# Designing a minibinder for the acetolactate synthase small subunit

An exposed strand edge offers backbone groups that need hydrogen-bond partners, while nonpolar side chains beside it invite burial. A binder must satisfy both at this site on the acetolactate synthase small subunit from a Nitrososphaeria archaeon. All structures and outcomes here are model predictions, and real binding may differ.

Target: MTETGKDGLKTVSLLVENKPGVLFRVVSHFKRRNYNIESIAVGPTEDKTVSRIVITMVADRRSMNSFVRLLRRTIDVLDVKTVEEDEVVARELALVKISARDRDAREQAIAYAKSRGAKVAELTETTVVLEVSDTFERVEDFINSASGFNVSGISRTGVTVIEKQ

Starting binder: GDAAEEAAKEAKAALLAAVKNLFDGITAKLNDDGTLEVEISNDDYEVKYISDEKPSGDYAQAHVQVERKDGKTTNISMLMLLPADDDQ

In silico complex, binder last:
């Protein structure tokens, strides 16, 4: 069975003026559409007046092309690019908090992080916070594979991208 | 400074307004003390996570995770560069 979401996952990178209202204007284009948004990440660039918005969503090519055209006409949007996987470095950071009151549980969480190339960001007597930085799919897999632990919190940035060249 | 805190509140408000535009039946309010309140009047969604952190250095950060009934999630993250304390 074809899974429409997997076949239609698209990423768009926008350069925008660094203003709070620009995110609102960008997302207002979604209001009358049934876009399946996976993430929106907004952050600064090397130019302090310019921010990047990275949107990961499920859409077909026609809908994506229409959306890109709308974005290019939006006030404070400076550039819009659809992103191909082989043209960018794509990463998401996630922090996963695990409640682990006994030492064996904490050691198991630490071993899990090590086996997956993740970091231990914090360790207390009752918690372990794991940090993973990887592609969307690998972050998803890290979180799903951690389901055997007592996960008490997850914080994800959403995917950001930068062109290789 | 006070200007940085006001800019952080504006960034959080913009993030919440974006969430309201994406998801029917989500009501969000930024309280005067900077805390976020989110209520859902739509059974199709559940807010799984809200990060409501104070500014760190030059930046404000906020994050919302919303889960649909089908288990799919949407993550919205915002990192906003704040104005300088000395008001350039």
């Amino acid at each position: 069975m074809t899974e429409t979401g997997k076949d239609g996952l698209k990423t768009v990178s926008l350069l925008v003026e660094n203003k709070p209202g620009v995110l609102f204007r960008v997302v207002s284009h979604f209001k009358r559409r049934n876009y399946n948004i996976e993430s929106i990440a907004v952050g600064p660039t090397e130019d302090k007046t310019v921010s990047r918005i990275v949107i990961t969503m499920v859409a077909d090519r026609r809908s994506m092309n229409s959306f890109v055209r709308l974005l290019r006409r939006t006030i404070d949007v400076l550039d819009v690019k659809t992103v191909e996987e082989d043209e960018v470095v794509a990463r998401e950071l996630a922090l996963v908090k695990i409640s682990a009151r006994d030492r064996d549980a904490r050691e198991q969480a630490i071993a899990y992080a090590k086996s997956r190339g993740a970091k231990v960001a914090e360790l207390t007597e009752t918690t372990v916070v794991l940090e993973v930085s990887d592609t969307f799919e690998r972050v998803e897999d890290f979180i799903n594979s951690a389901s055997g632990f007592n996960v008490s919190g997850i914080s994800r940035t959403g995917v950001t991208v930068i062109e290789k060249q | 400074g006070d200007a940085a805190e006001e800019a952080a509140k504006e960034a959080k408000a913009a993030l919440l307004a974006a969430v309201k535009n994406l998801f029917d039946g989500i009501t969000a309010k930024l309280n005067d003390d900077g805390t976020l309140e989110v209520e859902i009047s739509n059974d199709d969604y559940e807010v799984k996570y809200i990060s409501d952190e104070k500014p760190s250095g030059d930046y404000a950060q906020a994050h919302v995770q919303v889960e649909r009934k089908d288990g799919k999630t949407t993550n919205i993250s915002m990192l906003m560069l704040l104005p300088a304390d000395d008001d350039q």

The 88-residue binder pairs its fifth strand with the target's Glu38, Ile40 and Val42, and lays its first helix against the target's Pro20–Phe30 helix. Each round modifies the incumbent, the best design so far.

## Round 1: Met78Val

Met78Val is predicted to be neutral. Met78, on the binder's pairing strand, rests against target Val42. Valine is shorter and suits strands, but the variant cannot be placed reliably, so its contacts are unknown. Methionine stays.

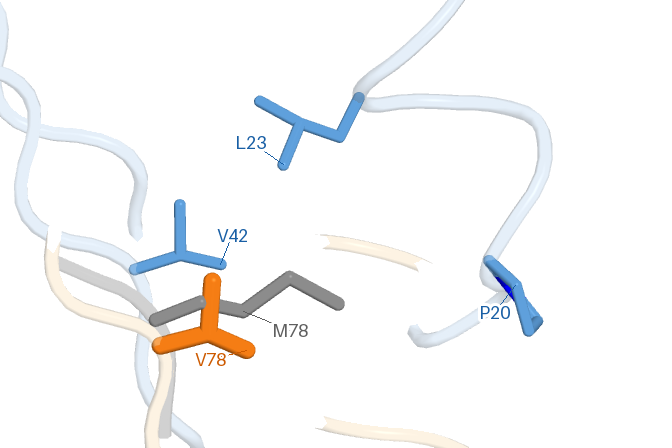
Met78Val near target Pro20, Leu23 and Val42, with the old side chain gray, the new one orange and target residues blue. In every panel, a dashed line is a polar contact in that particular model; the discussion ignores those that don't recur across predictions.

## Round 2: Thr74Arg/Met80His

Thr74Arg/Met80His is expected to reduce affinity. On the pairing strand, Thr74 touches target Ile37 and hydrogen-bonds to its backbone, while Met80 meets target Pro20. The variant's placement is uncertain, and either polar replacement could disturb these contacts. Neither is kept.

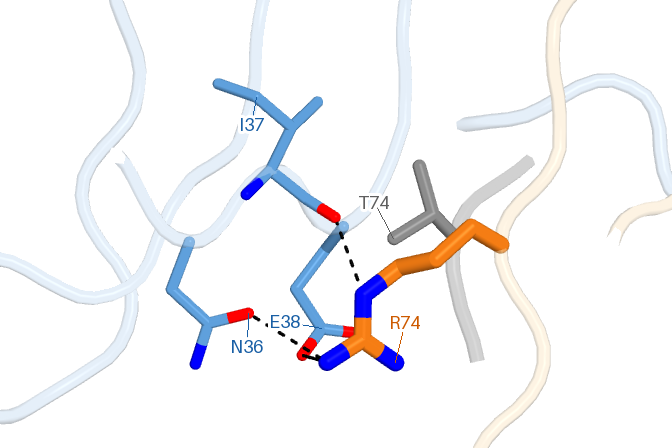
Thr74Arg beside target Asn36, Ile37 and Glu38.

## Round 3: Ala13Leu/Leu79His

With Ala13Leu/Leu79His, predicted affinity is higher, and both carry forward. Helix position 13 has no stable target contact before or after. His79 keeps leucine's backbone pairing with target Val42 and its contact with Pro44, while binder Met80 loses target Pro20. These contacts explain neither the gain nor which substitution supplies it.

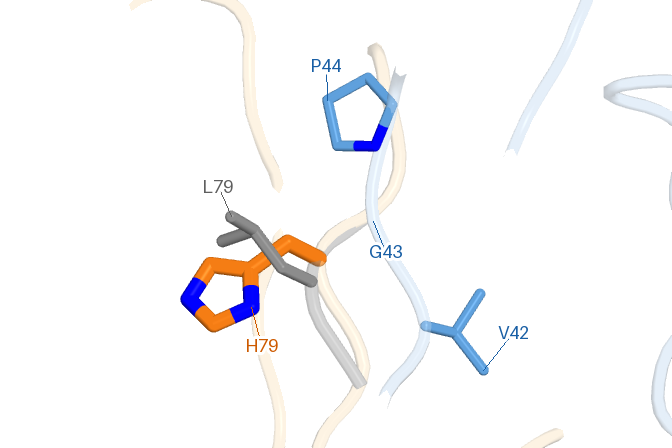
Leu79His beside target Val42, Gly43 and Pro44.

## Round 4: Met78Lys

The Met78Lys variant is predicted to bind more weakly. Met78 now lies against target Leu23 and Val42, where burying a charge would probably be costly. No dependable binding arrangement emerges, and methionine stays.

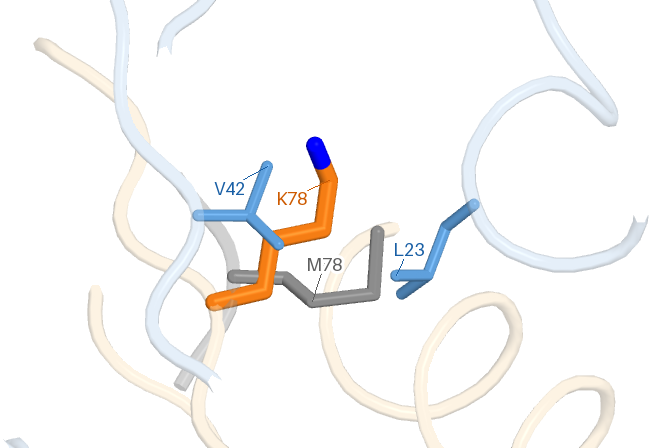
Met78Lys near target Leu23 and Val42.

## Round 5: Glu10Pro/Leu13Tyr

Glu10Pro/Leu13Tyr is predicted to be deleterious and is dropped. Binder Glu10 touches target Pro20, whereas Leu13 has no lasting partner. Proline may distort the first helix, but the variant's position is unresolved and tyrosine could also contribute.

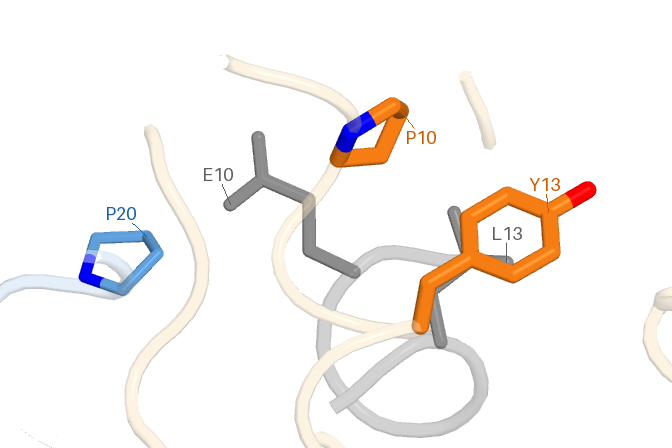
Glu10Pro/Leu13Tyr near target Pro20.

## Round 6: Lys20Gln

Lys20Gln leaves predicted affinity about the same. Neither side chain at this helix position consistently reaches the target, so the charge seems dispensable. Binder His63 loses contact with target Arg156 at no evident cost. The incumbent stands.

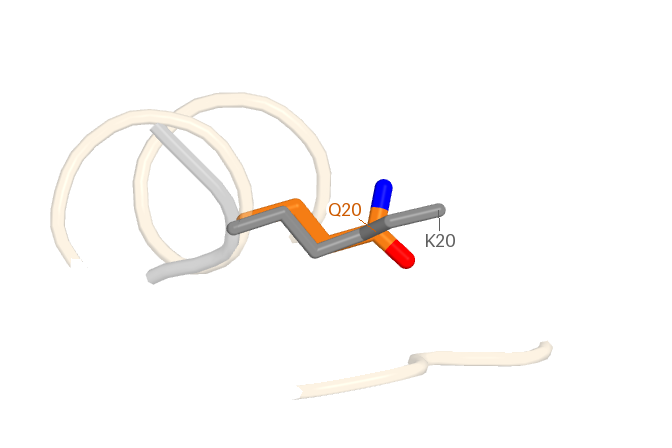
Lys20Gln, with no target residue close enough to draw.

## Round 7: Met78Phe

Met78Phe is predicted to be neutral. The ring covers target Leu23 and Val42 as methionine does, suggesting room for a larger nonpolar group. Binder Leu81 gains target Pro44, while binder His63 loses target Arg156. The substitution is not adopted in this round.

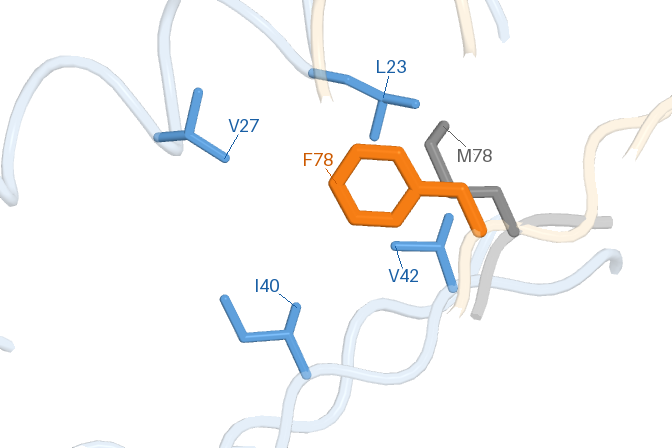
Met78Phe among target Leu23, Val27, Ile40 and Val42.

## Round 8: Asn75Thr

Asn75Thr is expected to enhance affinity and joins the incumbent. Backbone pairing with target Glu38 and Ile40 persists. Binder positions 75 and 63 lose contact with target Arg156, while binder Gln65 gains target Ser155. Threonine favors strand geometry more than asparagine does, so it may steady the paired edge.

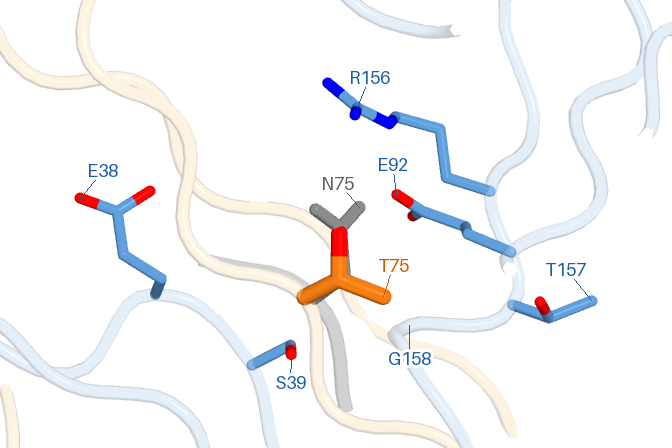
Asn75Thr near target Glu38, Ser39, Arg156, Thr157 and Gly158.

## Round 9: Leu22Gln

Predicted affinity is lower with Leu22Gln, so leucine stays. From the first helix, Leu22 contacts target Phe30 and Ile37. Glutamine keeps Ile37 and hydrogen-bonds to its backbone, but gives up Phe30. Elsewhere, binder Arg68 bonds to target Asn36, and binder Gln65 loses target Ser155. The new hydrogen bonds apparently cannot repay the lost nonpolar burial.

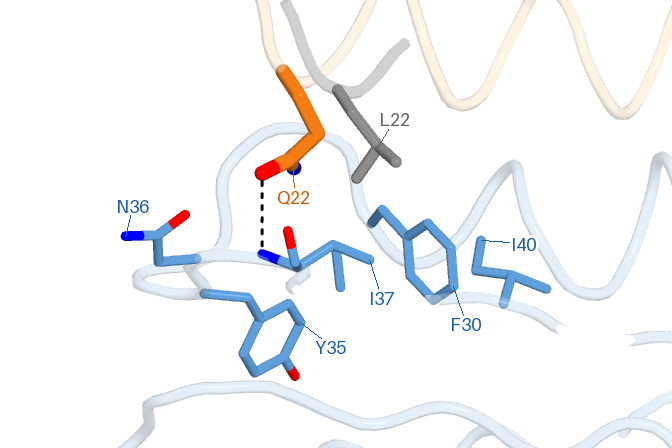
Leu22Gln near target Phe30, Tyr35, Asn36, Ile37 and Ile40.

## Round 10: Ile76Glu/Leu81Val

Ile76Glu/Leu81Val is predicted to bind far more weakly and is discarded. On the pairing strand, Ile76 sits against target Ile40, while Leu81 touches target Lys48 and hydrogen-bonds through its backbone to Asn18. The variant cannot be positioned with confidence. A carboxylate against Ile40 is a plausible cause, though valine's effect is not isolated.

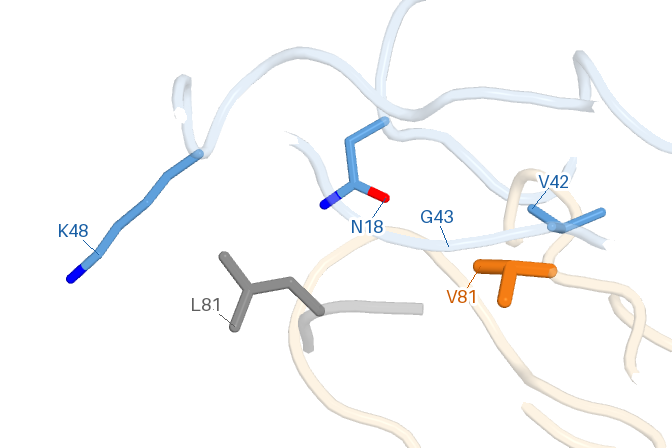
Leu81Val, laid onto the earlier design's pose, near target Asn18, Val42, Gly43 and Lys48.

## Round 11: His63Tyr/Thr73Gln

His63Tyr/Thr73Gln is expected to reduce affinity, and neither is retained. His63, on the fourth strand, grazes target Arg156, whereas tyrosine finds no regular partner. Position 73 only brushes target Glu38 either way, and binder Gln65 loses target Ser155. These small changes do not clearly explain the decline.

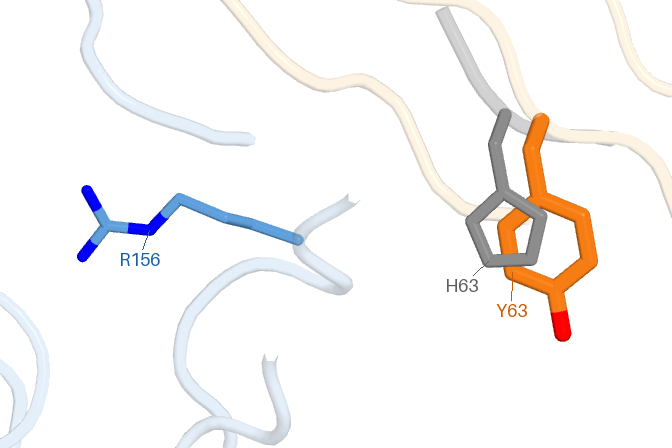
His63Tyr near target Arg156.

## Round 12: Thr73Ile/Met78Phe

For Thr73Ile/Met78Phe, predicted affinity is lower, and the incumbent stands. Phe78 preserves the contacts with target Leu23 and Val42, and Ile73 remains marginal to target Glu38. Phenylalanine's earlier neutrality casts suspicion on isoleucine, but the background has changed and the contacts offer no explanation.

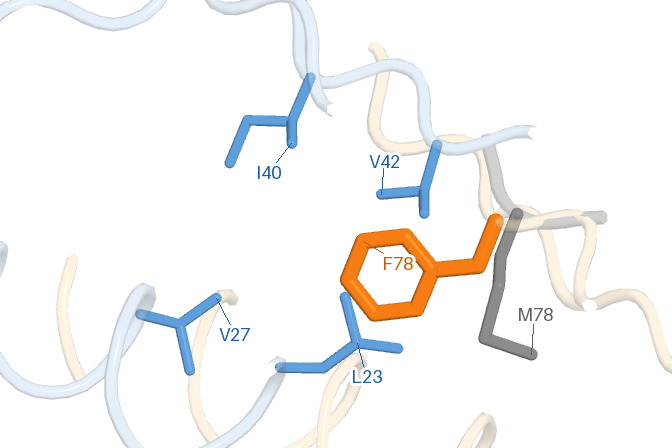
Met78Phe among target Leu23, Val27, Ile40 and Val42.

## Round 13: Ala17Glu

Ala17Glu has little effect on predicted affinity and is not kept. This helix position retains target Phe24 and adds Val27. Glutamate's methylene groups may supply the contact while its charge stays exposed.

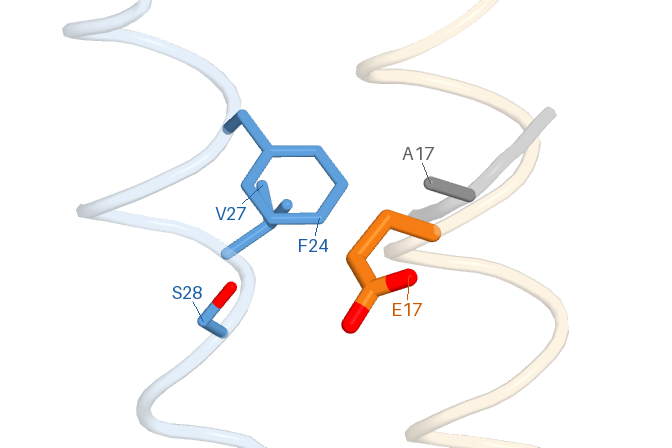
Ala17Glu near target Phe24, Val27 and Ser28.

## Round 14: Ala11Val

The Ala11Val variant is predicted to bind more tightly and becomes the incumbent. Alanine in the first helix scarcely reaches target Pro20, while valine settles against its ring. Binder Met80 also gains target Leu23. The two extra methyl groups probably fill a nonpolar gap.

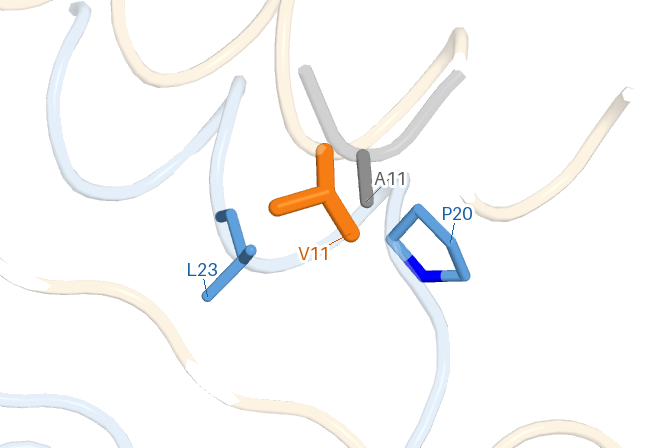
Ala11Val beside target Pro20 and Leu23.

## Round 15: Thr35Arg/Met78Phe

Thr35Arg/Met78Phe is predicted to be beneficial, and both carry forward. Position 35, on the second strand, makes no persistent target contact with either residue. Met78 here touches only target Val42, and phenylalanine adds Leu23. Binder His63 and Arg68 gain hydrogen bonds to the backbones of target Arg156 and Ile37, respectively, and binder Gln65 meets Arg156. Fuller packing may help, but neither substitution can be credited alone.

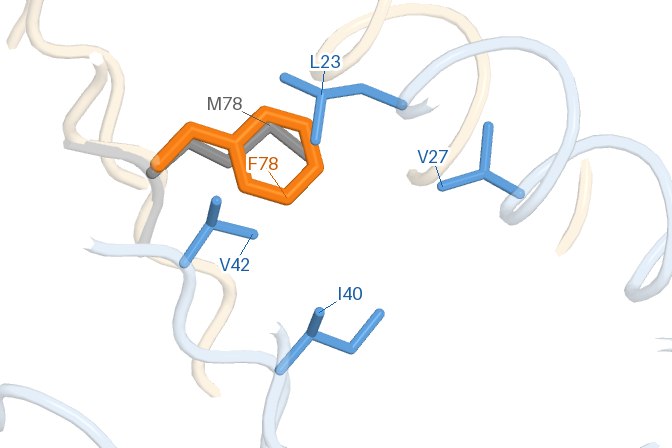
Met78Phe among target Leu23, Val27, Ile40 and Val42.

## Round 16: Glu10Leu/Leu22Gln

Glu10Leu/Leu22Gln is expected to reduce affinity sharply and is rejected. Position 10 loses target Pro20, and position 22 loses target Phe30 and Ile37. Binder Val11 also leaves Pro20, and Arg68 loses its bond to Ile37, suggesting that the helix has shifted. Leu22Gln was unfavorable alone, but Glu10Leu's share is unknown.

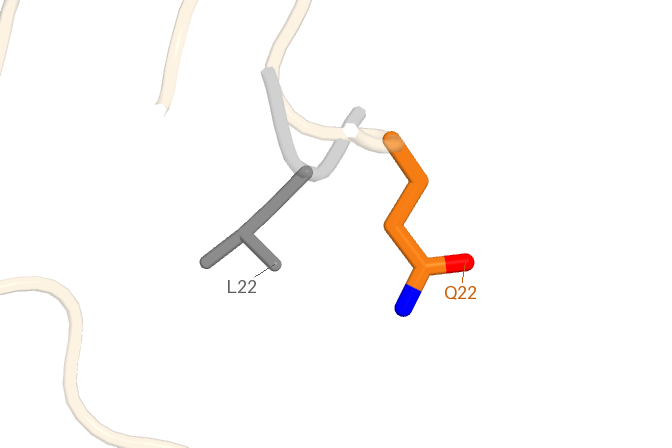
Leu22Gln, with the old binder laid onto the new pose and no target residue close enough to draw.

## The final design

The best design comes from round 15 and carries Ala11Val/Ala13Leu/Thr35Arg/Asn75Thr/Met78Phe/Leu79His. Its predicted affinity is far higher than the starting binder's, and its interface is modelled with confidence.

Final binder: GDAAEEAAKEVKLALLAAVKNLFDGITAKLNDDGRLEVEISNDDYEVKYISDEKPSGDYAQAHVQVERKDGKTTTISFHMLLPADDDQ

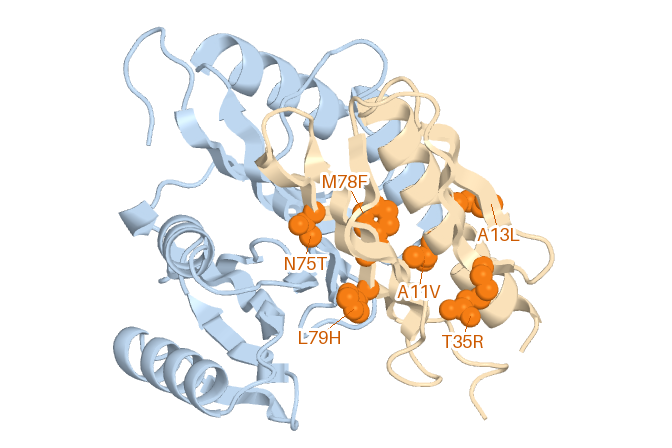
The final complex, with the target pale blue, the binder pale orange and side chains that differ from the start as orange spheres.

## What this target wants

The predictions favor backbone pairing from binder positions 75, 77 and 79 to target Glu38, Ile40 and Val42, with strand-friendly threonine at 75. The intervening side chains are best kept nonpolar: Ile76 against target Ile40, and methionine or phenylalanine at 78 against Leu23 and Val42.

On the binder's helix, the predictions favor valine at 11 against target Pro20 and leucine at 22 against Phe30 and Ile37. Polar groups fit around this core, where binder Thr74 and Arg68 bond to the backbone of target Ile37, Arg68 forms a salt bridge with Glu38, and binder His63 and Gln65 bond to the backbone of Arg156.

The computed results argue against lysine at 78 and glutamine at 22, even when glutamine adds a hydrogen bond. Glutamate at 76, proline at 10 and the arginine–histidine pair at 74 and 80 also look risky, though that evidence comes only from double substitutions.